The target was a Trm112 family protein from the TACK group.

Target sequence: MKRNMVEILACPMDKHHPLELFECGSDGDKVLEGALYCTECSRFYPIIDEIPVMLPDELRDKEEEMEFLKKNRESLPEKVTGSASPWHL

Starting nanobody, numbered sequentially along the chain: QGQLVESGGGLVQPGGSLRLSCADAGDTRPRAPMAWYRQAPGKERELVARIGSYGVTKYADFVKGRFTISRDNAKSTLYLQMNSLKPEDTAMYYCAREDLGFGIITYWGQGTRVTVSA

Predicted complex (target, then binder):
């Protein structure tokens, strides 16, 4: 995901903008791995392999995203890893 | 673009084994989620097995431990090891790559046929 895409992204659940961006891994202006966070509904959306996962909960893979959170625990704030919807560590 | 090419299908007796392969020749994202689906005549296409970006595997209930999905990222190749095959496993088997961005976009291979009969 190019970093400047955060300027146009909104939460798919409540349309809140802007989302907070936390970078776990980047290459220049590209976020390779990271998280988007909605401050209105406390949802996170992982960025995996440059792709933000902007999907409803029922289309998301809980087990994969738990591995994402474990991998990136040191790089992400507690509100994402420990308290966010739809799931946390 | 269908850059996914399945192989390894064929005719096998009940109780036999097959290994399906799927080459992702256009793959620039080796960690993309991938899956095997199957479709028997007159039935809807159904998930068989899925492997995610972090290697978490999921299997349909009918698999019951008989199939194993795996991926070799260095070769950009997805595998399905199929053991203890039953006549009910007869179907066209499809490789899929899933792009999960703002919606699910699925890229399908052409399929490889598996026939399980005495």
């Amino acid at each position: 995901m190019k970093r400047n895409m955060v300027e146009i992204l909104a939460c798919p659940m409540d349309k809140h903008h802007p989302l907070e961006l936390f970078e776990c891994g980047s290459d220049g202006d590209k976020v390779l791995e990271g998280a988007l966070y909605c401050t209105e509904c406390s949802r996170f959306y992982p960025i995996i392999d440059e792709i933000p996962v902007m999907l409803p909960d029922e289309l998301r893979d809980k087990e994969e995203e738990m591995e994402f959170l474990k991998k990136n625990r040191e790089s992400l704030p507690e509100k994402v890893t420990g308290s966010a919807s739809p799931w946390h560590l | 673009q269908g850059q996914l090419v399945e192989s390894g299908g064929g005719l096998v007796q009940p109780g036999g084994s097959l290994r399906l392969s799927c080459a992702d020749a256009g793959d620039t994202r080796p960690r993309a989620p991938m899956a095997w689906y199957r479709q028997a005549p007159g039935k809807e296409r159904e998930l068989v097995a899925r492997i995610g970006s972090y290697g978490v595997t999921k299997y349909a209930d009918f698999v019951k431990g008989r199939f194993t999905i795996s991926r070799d990222n260095a070769k950009s190749t997805l595998y399905l090891q199929m053991n203890s095959l039953k006549p009910e496993d007869t179907a066209m088997y499809y490789c899929a790559r899933e792009d999960l961005g703002f919606g699910i976009i699925t890229y399908w291979g052409q399929g490889t046929r598996v026939t399980v009969s005495a």

All structures and binding outcomes described here were computed, not measured.

Y54->V/G101->Q was predicted to bind worse than the starting design, the initial incumbent. Binder Y54, in CDR2, had hydrogen-bonded to target E33 and E64 and lain against I48, E64, E67, F68 and K71. Binder G101, in CDR3, had paired its backbone with that of target M54. The variant could not be placed reliably on the target, and the effects of its two substitutions could not be separated.

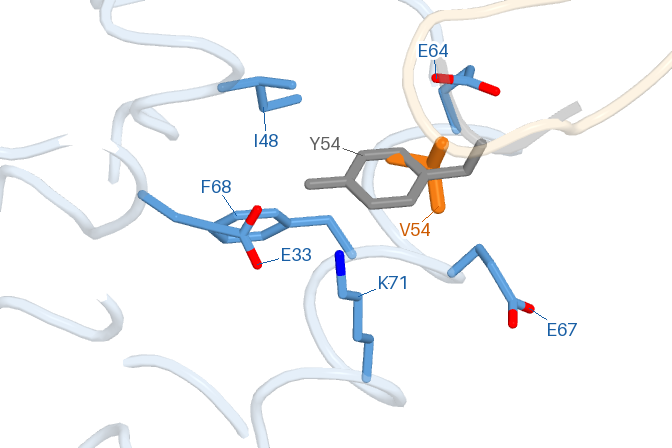
Y54->V is shown with the old side chain in gray, the new one in orange, and target E33, I48, E64, E67, F68 and K71 in blue. Only one of the repeated predictions is pictured each time, with dashes for its possible hydrogen bonds; only those that persist from model to model count as bonds in the text.

Y54->L/L100->I/G101->L appeared detrimental to predicted binding. It altered the same two binder positions along with CDR3 residue L100, which had only grazed target V53 and L55. No dependable complex emerged. Leucine lacks both the ring and hydroxyl of tyrosine and the backbone freedom of glycine, so either loss may have mattered.

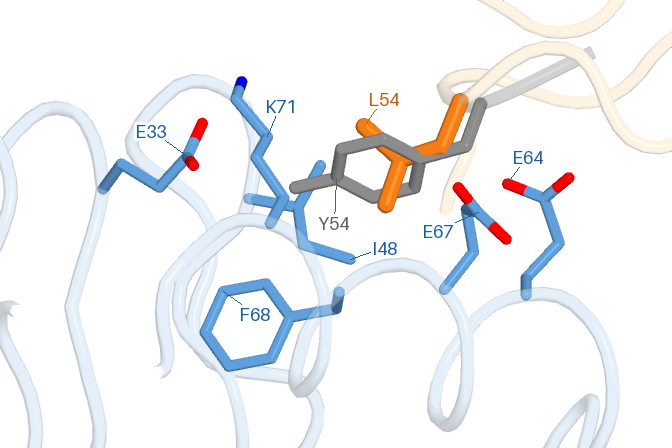
Y54->L is shown beside target E33, I48, E64, E67, F68 and K71.

Given G103->W/I104->L, binding was expected to be essentially unaltered. In CDR3, the glycine had brushed target L55, whereas the tryptophan found no lasting partner. Binder position 104 exchanged light contact with target L55 and L59 for closer packing against L59. The added bulk evidently contributed little, and the starting design was kept.

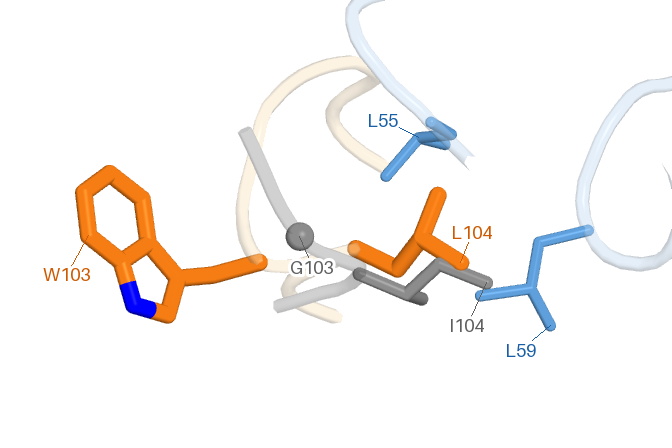
G103->W/I104->L is shown with target L55 and L59.

The next variant carried S53->H, which raised predicted affinity relative to the incumbent. This CDR2 position kept its backbone hydrogen bond to target E64, while the larger imidazole ring reached I48 and D49. Binder Y54 lost contact with target K71, and binder R31 no longer sat near that like-charged lysine. Added packing, perhaps with less repulsion, plausibly explained the gain. This variant became the incumbent.

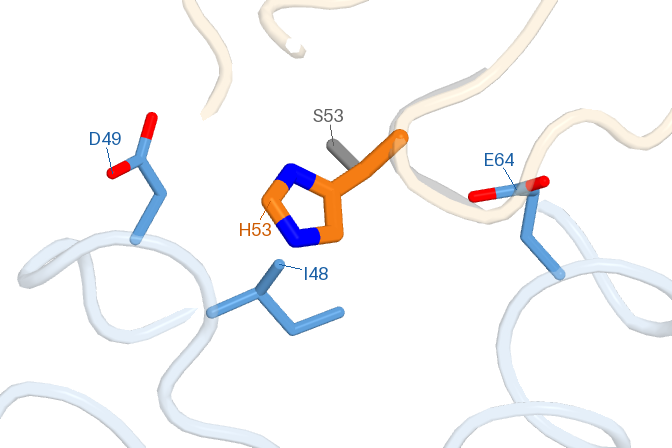
S53->H is shown with target I48, D49 and E64.

Judged against the new incumbent, Y54->L/G55->R/L100->I conferred greatly diminished binding in the prediction. Binder G55 and L100 had made only glancing contact with target E64 and I51, respectively, whereas Y54 had been extensively engaged. Losing the tyrosine was thus a likely cause, although no reliable bound structure was available to check this.

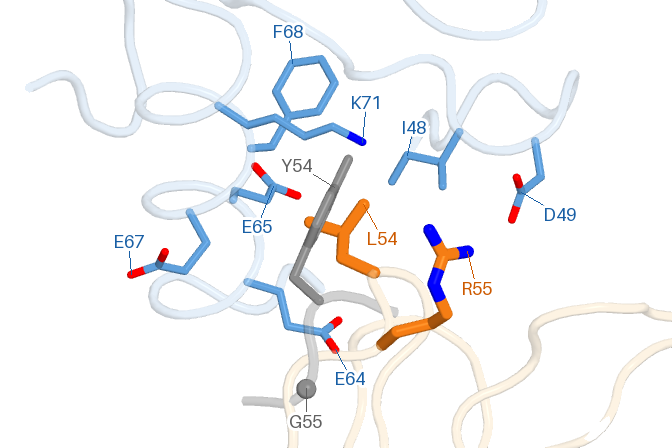
Y54->L/G55->R is shown among target residues including I48, D49, E64, E67 and F68.

For V56->T, the computed call was no appreciable difference. Threonine, similar to valine in shape, preserved the CDR2 packing against target E63 and E64 and the backbone hydrogen bond to E64. It added another hydrogen bond to E64, but binder K58 lost its salt bridge to target E63. These changes may have offset each other, and the incumbent stood.

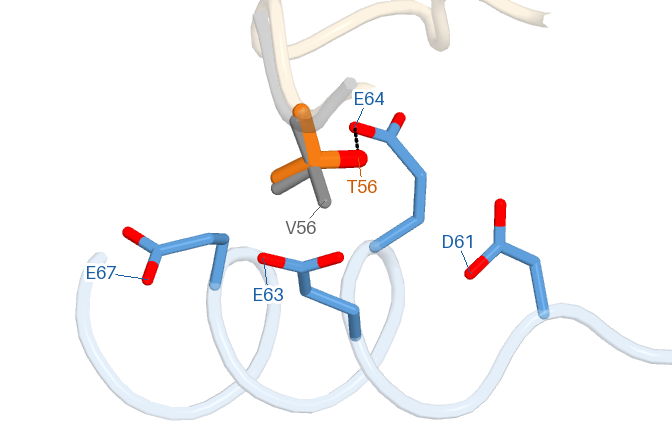
V56->T is shown with target D61, E63, E64 and E67.

A32->P/H53->S/G103->T appeared inconsequential for modelled binding. Binder position 32, in CDR1, had no stable contact before or after, and position 103 lost its faint contact with target L55. The restored serine gave up target I48 and D49 but kept the bond to E64 and gained packing and a backbone hydrogen bond with D61. That may have compensated for the histidine. The variant was not retained.

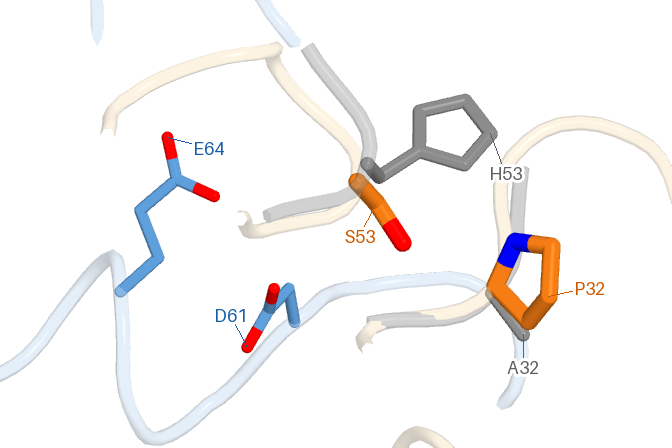
A32->P/H53->S is shown with target D61 and E64, the old binder being superposed on the new pose.

With P30->K/H53->S/G103->R, expected binding was about unchanged. Binder K30, in CDR1, skimmed target D49, while binder R103 hydrogen-bonded to the backbone of target L59 and binder R50 gained a salt bridge to target D61. Losses included the histidine's packing and the backbone bond between binder G101 and target M54. Contacts seemed to have been redistributed without net benefit, and the incumbent remained.

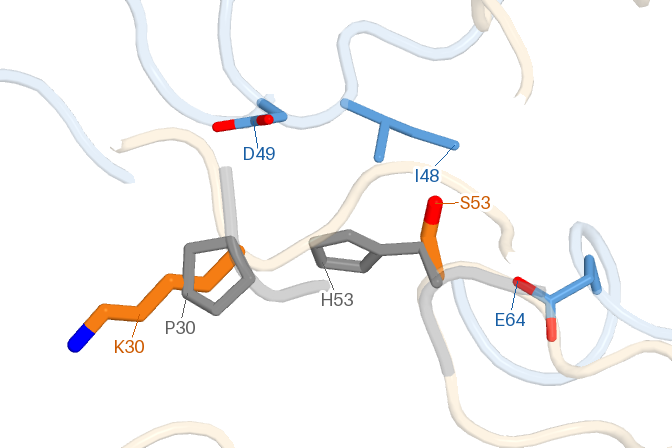
P30->K/H53->S is shown with target I48, D49 and E64.

Next came V56->S/G101->P. Relative to the incumbent, predicted affinity was sharply lowered, and the binder had no trustworthy placement. Proline restricts the backbone and lacks an amide hydrogen, so it may have disrupted pairing with target M54. Serine also offered less surface than valine to target E63 and E64, leaving the cause unresolved.

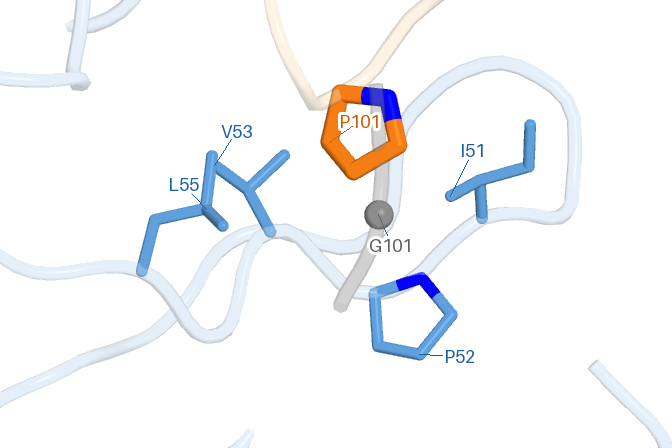
G101->P is shown with target I51, P52, V53 and L55.

Compared with the incumbent, R29->M/L100->F conferred much weaker predicted binding. Binder R29, in CDR1, had formed a salt bridge with target D49, which neutral methionine could not reproduce. Binder L100 had lightly touched target I51, where a rigid ring might have fitted poorly. The bound arrangement was too uncertain to distinguish these explanations.

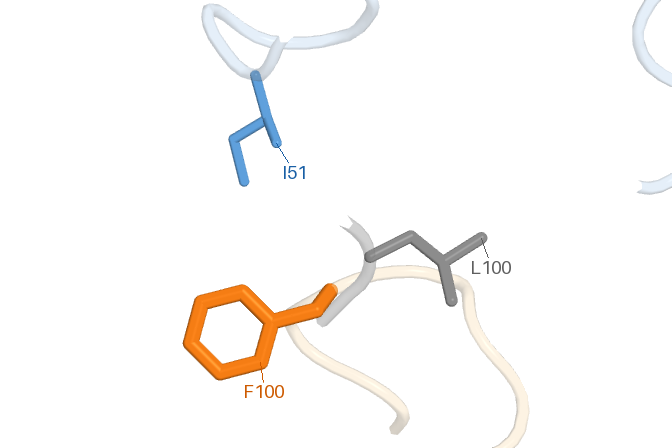
L100->F is shown beside target I51.

For Y54->L alone, the computed call was far worse binding, with no credible complex. The tyrosine had hydrogen-bonded to target E33 and E64 while resting against I48 and the helical residues E64, E67 and F68. Hydrophobicity alone apparently could not replace it. This substitution was also sufficient to account for the earlier declines in variants containing it, so their other changes could not be judged.

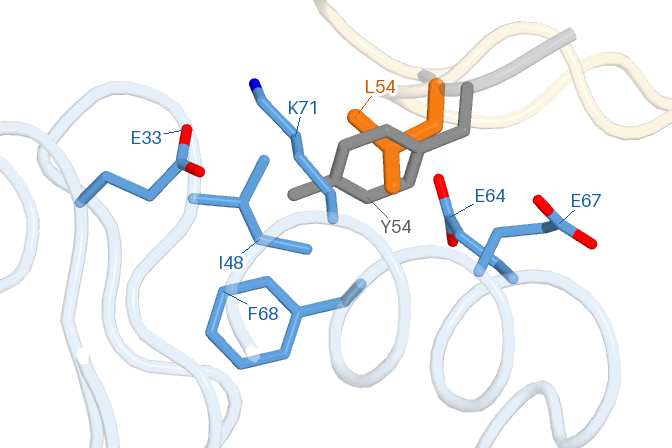
Y54->L is shown against target E33, I48, E64, E67, F68 and K71.

K58->R appeared to make little difference to predicted binding. At this CDR2 position, arginine formed the same salt bridges to target D61 and E63 as lysine had. The acidic pair seemed to accept either positive side chain, and the incumbent kept its lysine.

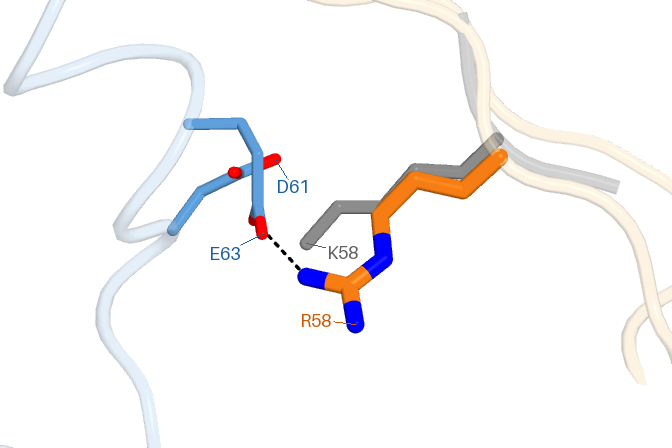
K58->R is shown with target D61 and E63.

Given Y54->N/G101->A/F102->Y, binding was expected to be severely diminished. Besides removing the CDR2 tyrosine and adding a methyl group at the backbone-pairing glycine, the variant put a hydroxyl on binder F102. That CDR3 ring had nestled against target M5, L9, P52 and M54, a nonpolar patch that might disfavor a polar group. No binding mode was established, and any of the changes could have contributed.

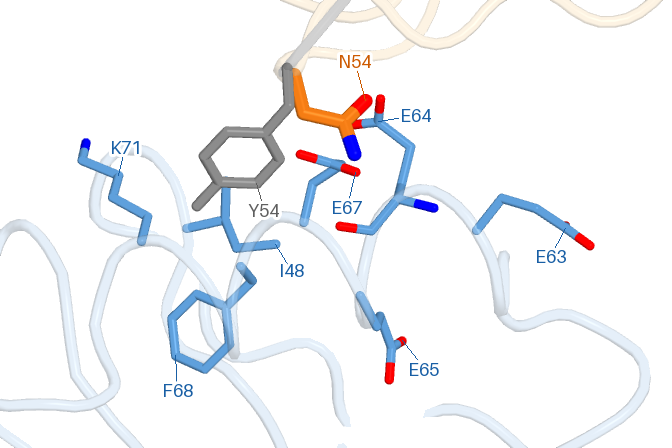
Y54->N is shown near target residues including I48, E64, E67 and F68, with the variant superposed on the earlier design's pose.

Another variant combined A32->S/V56->T/D99->R, and its predicted affinity was raised above the incumbent's. Binder positions 32 and 99 had no persistent target contact before or after. Binder T56 again added a hydrogen bond to target E64, and binder R29 gained one to the backbone of target D49. Meanwhile, binder K58, G101 and F102 lost interactions with target E63, M54 and L9, respectively. The contacts did not readily explain the gain, particularly as V56->T alone had been neutral. The charge reversal in CDR3 may have suited the acidic site, but it was not isolated. All three substitutions were carried forward.

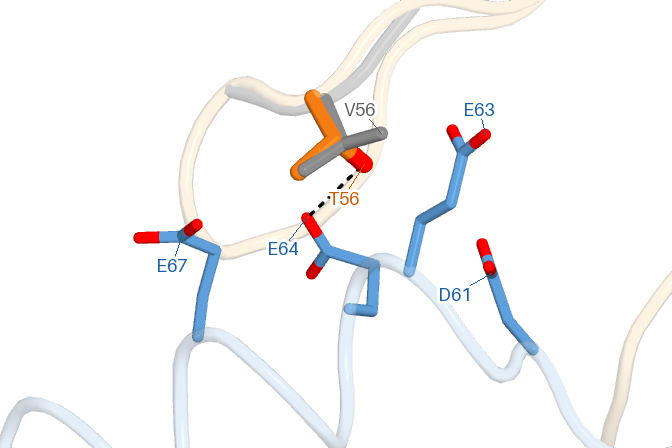
V56->T is shown alongside target D61, E63, E64 and E67.

Judged against that incumbent, P30->K/G103->F conferred improved binding in the prediction. Binder K30 made no sustained contact and F103 only brushed target L55. Elsewhere, however, binder L100 settled against target L55, while binder G101 and F102 recovered their interactions with target M54 and L9, respectively. The benefit may therefore have been indirect, through better seating of CDR3. Both substitutions entered the incumbent.

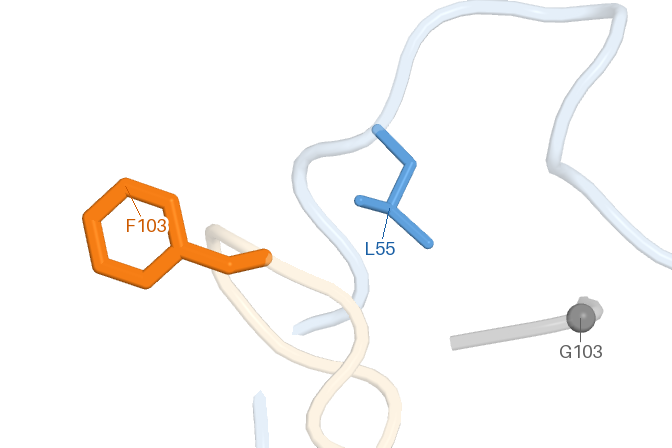
G103->F is shown with target L55, the old binder being superposed on the new pose.

For Y54->N alone, the call was far worse predicted binding, and the binder could not be positioned with confidence. Asparagine can form hydrogen bonds, but it was probably too short to reach target E33 and too small to cover I48 and F68. Together with the leucine result, this suggested a need for tyrosine's ring, its hydroxyl or both.

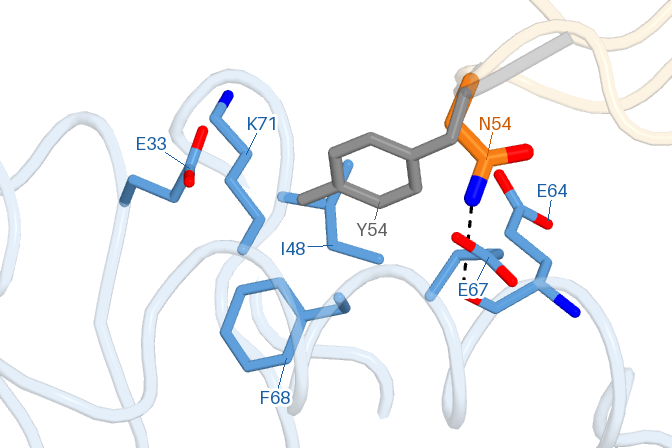
Y54->N is shown with target E33, I48, E64, E67, F68 and K71.

K58->R/F102->V/F103->L appeared strongly detrimental to modelled binding. Binder F102 had rested on target L9, P52 and M54, whereas valine merely grazed L55. Binder R58 and L103 held no stable contacts, and binder G101 lost its bond to target M54. Binder L100 and I104 stopped packing against target L55, with L100 shifting to target I51. Because K58->R alone had been tolerated earlier, losing the CDR3 rings, especially F102, was the likelier cause. The incumbent was kept.

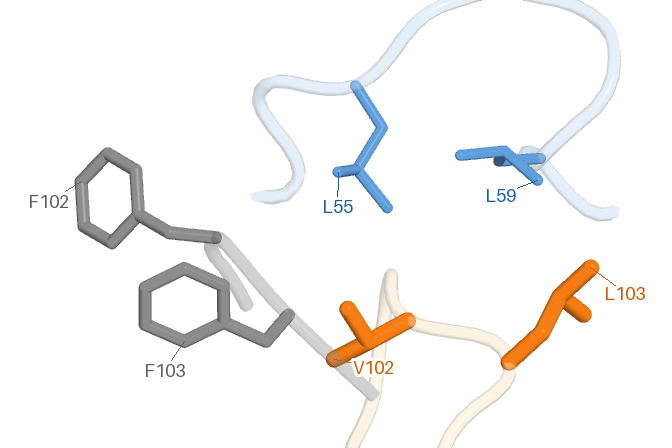
F102->V/F103->L is shown with target L55 and L59, the old binder being superposed on the new pose.

The best design overall carried P30->K/A32->S/S53->H/V56->T/D99->R/G103->F. It was predicted to bind far better than the starting nanobody, and its interface was modelled with confidence.

Final sequence: QGQLVESGGGLVQPGGSLRLSCADAGDTRKRSPMAWYRQAPGKERELVARIGHYGTTKYADFVKGRFTISRDNAKSTLYLQMNSLKPEDTAMYYCARERLGFFIITYWGQGTRVTVSA

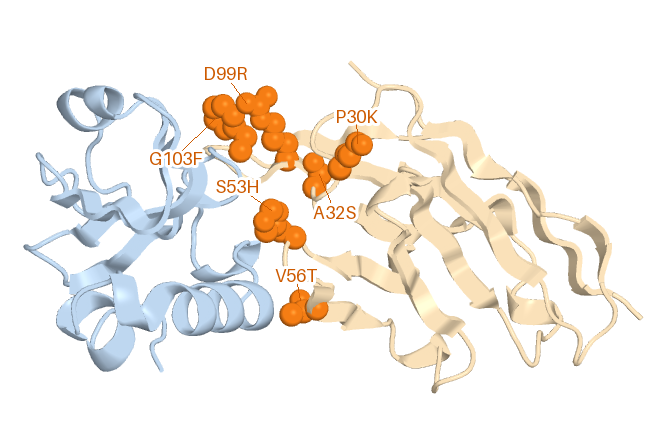
The whole final complex is shown with the target in pale blue, the binder in pale orange, and side chains that differ from the start as orange spheres.

The predictions favored a binder that met this target's acidic residues with positive charges and hydrogen bonds, and its nonpolar patches with rings. In CDR2, the clearest preference was for Y54, spanning target E33, I48 and the helix bearing F68. Binder H53 added packing against target I48 and D49, although serine matched it when accompanied by other substitutions. Binder position 56 accepted valine or threonine, and position 58 accepted lysine or arginine opposite target D61 and E63. In CDR1, R29 supplied a positive partner for target D49.

In CDR3, the favored arrangement paired the G101 backbone with target M54 and set the F102 ring against target L9, P52 and M54. The binder's aliphatic L100 and I104 covered target L55, with I104 also reaching target L59, and in the final complex binder R99 lay against target I51. The predictions argued most directly against replacing binder Y54 with leucine or asparagine. They also disfavored variants that altered binder R29, L100, G101 or F102, though those positions were changed only in combination with others.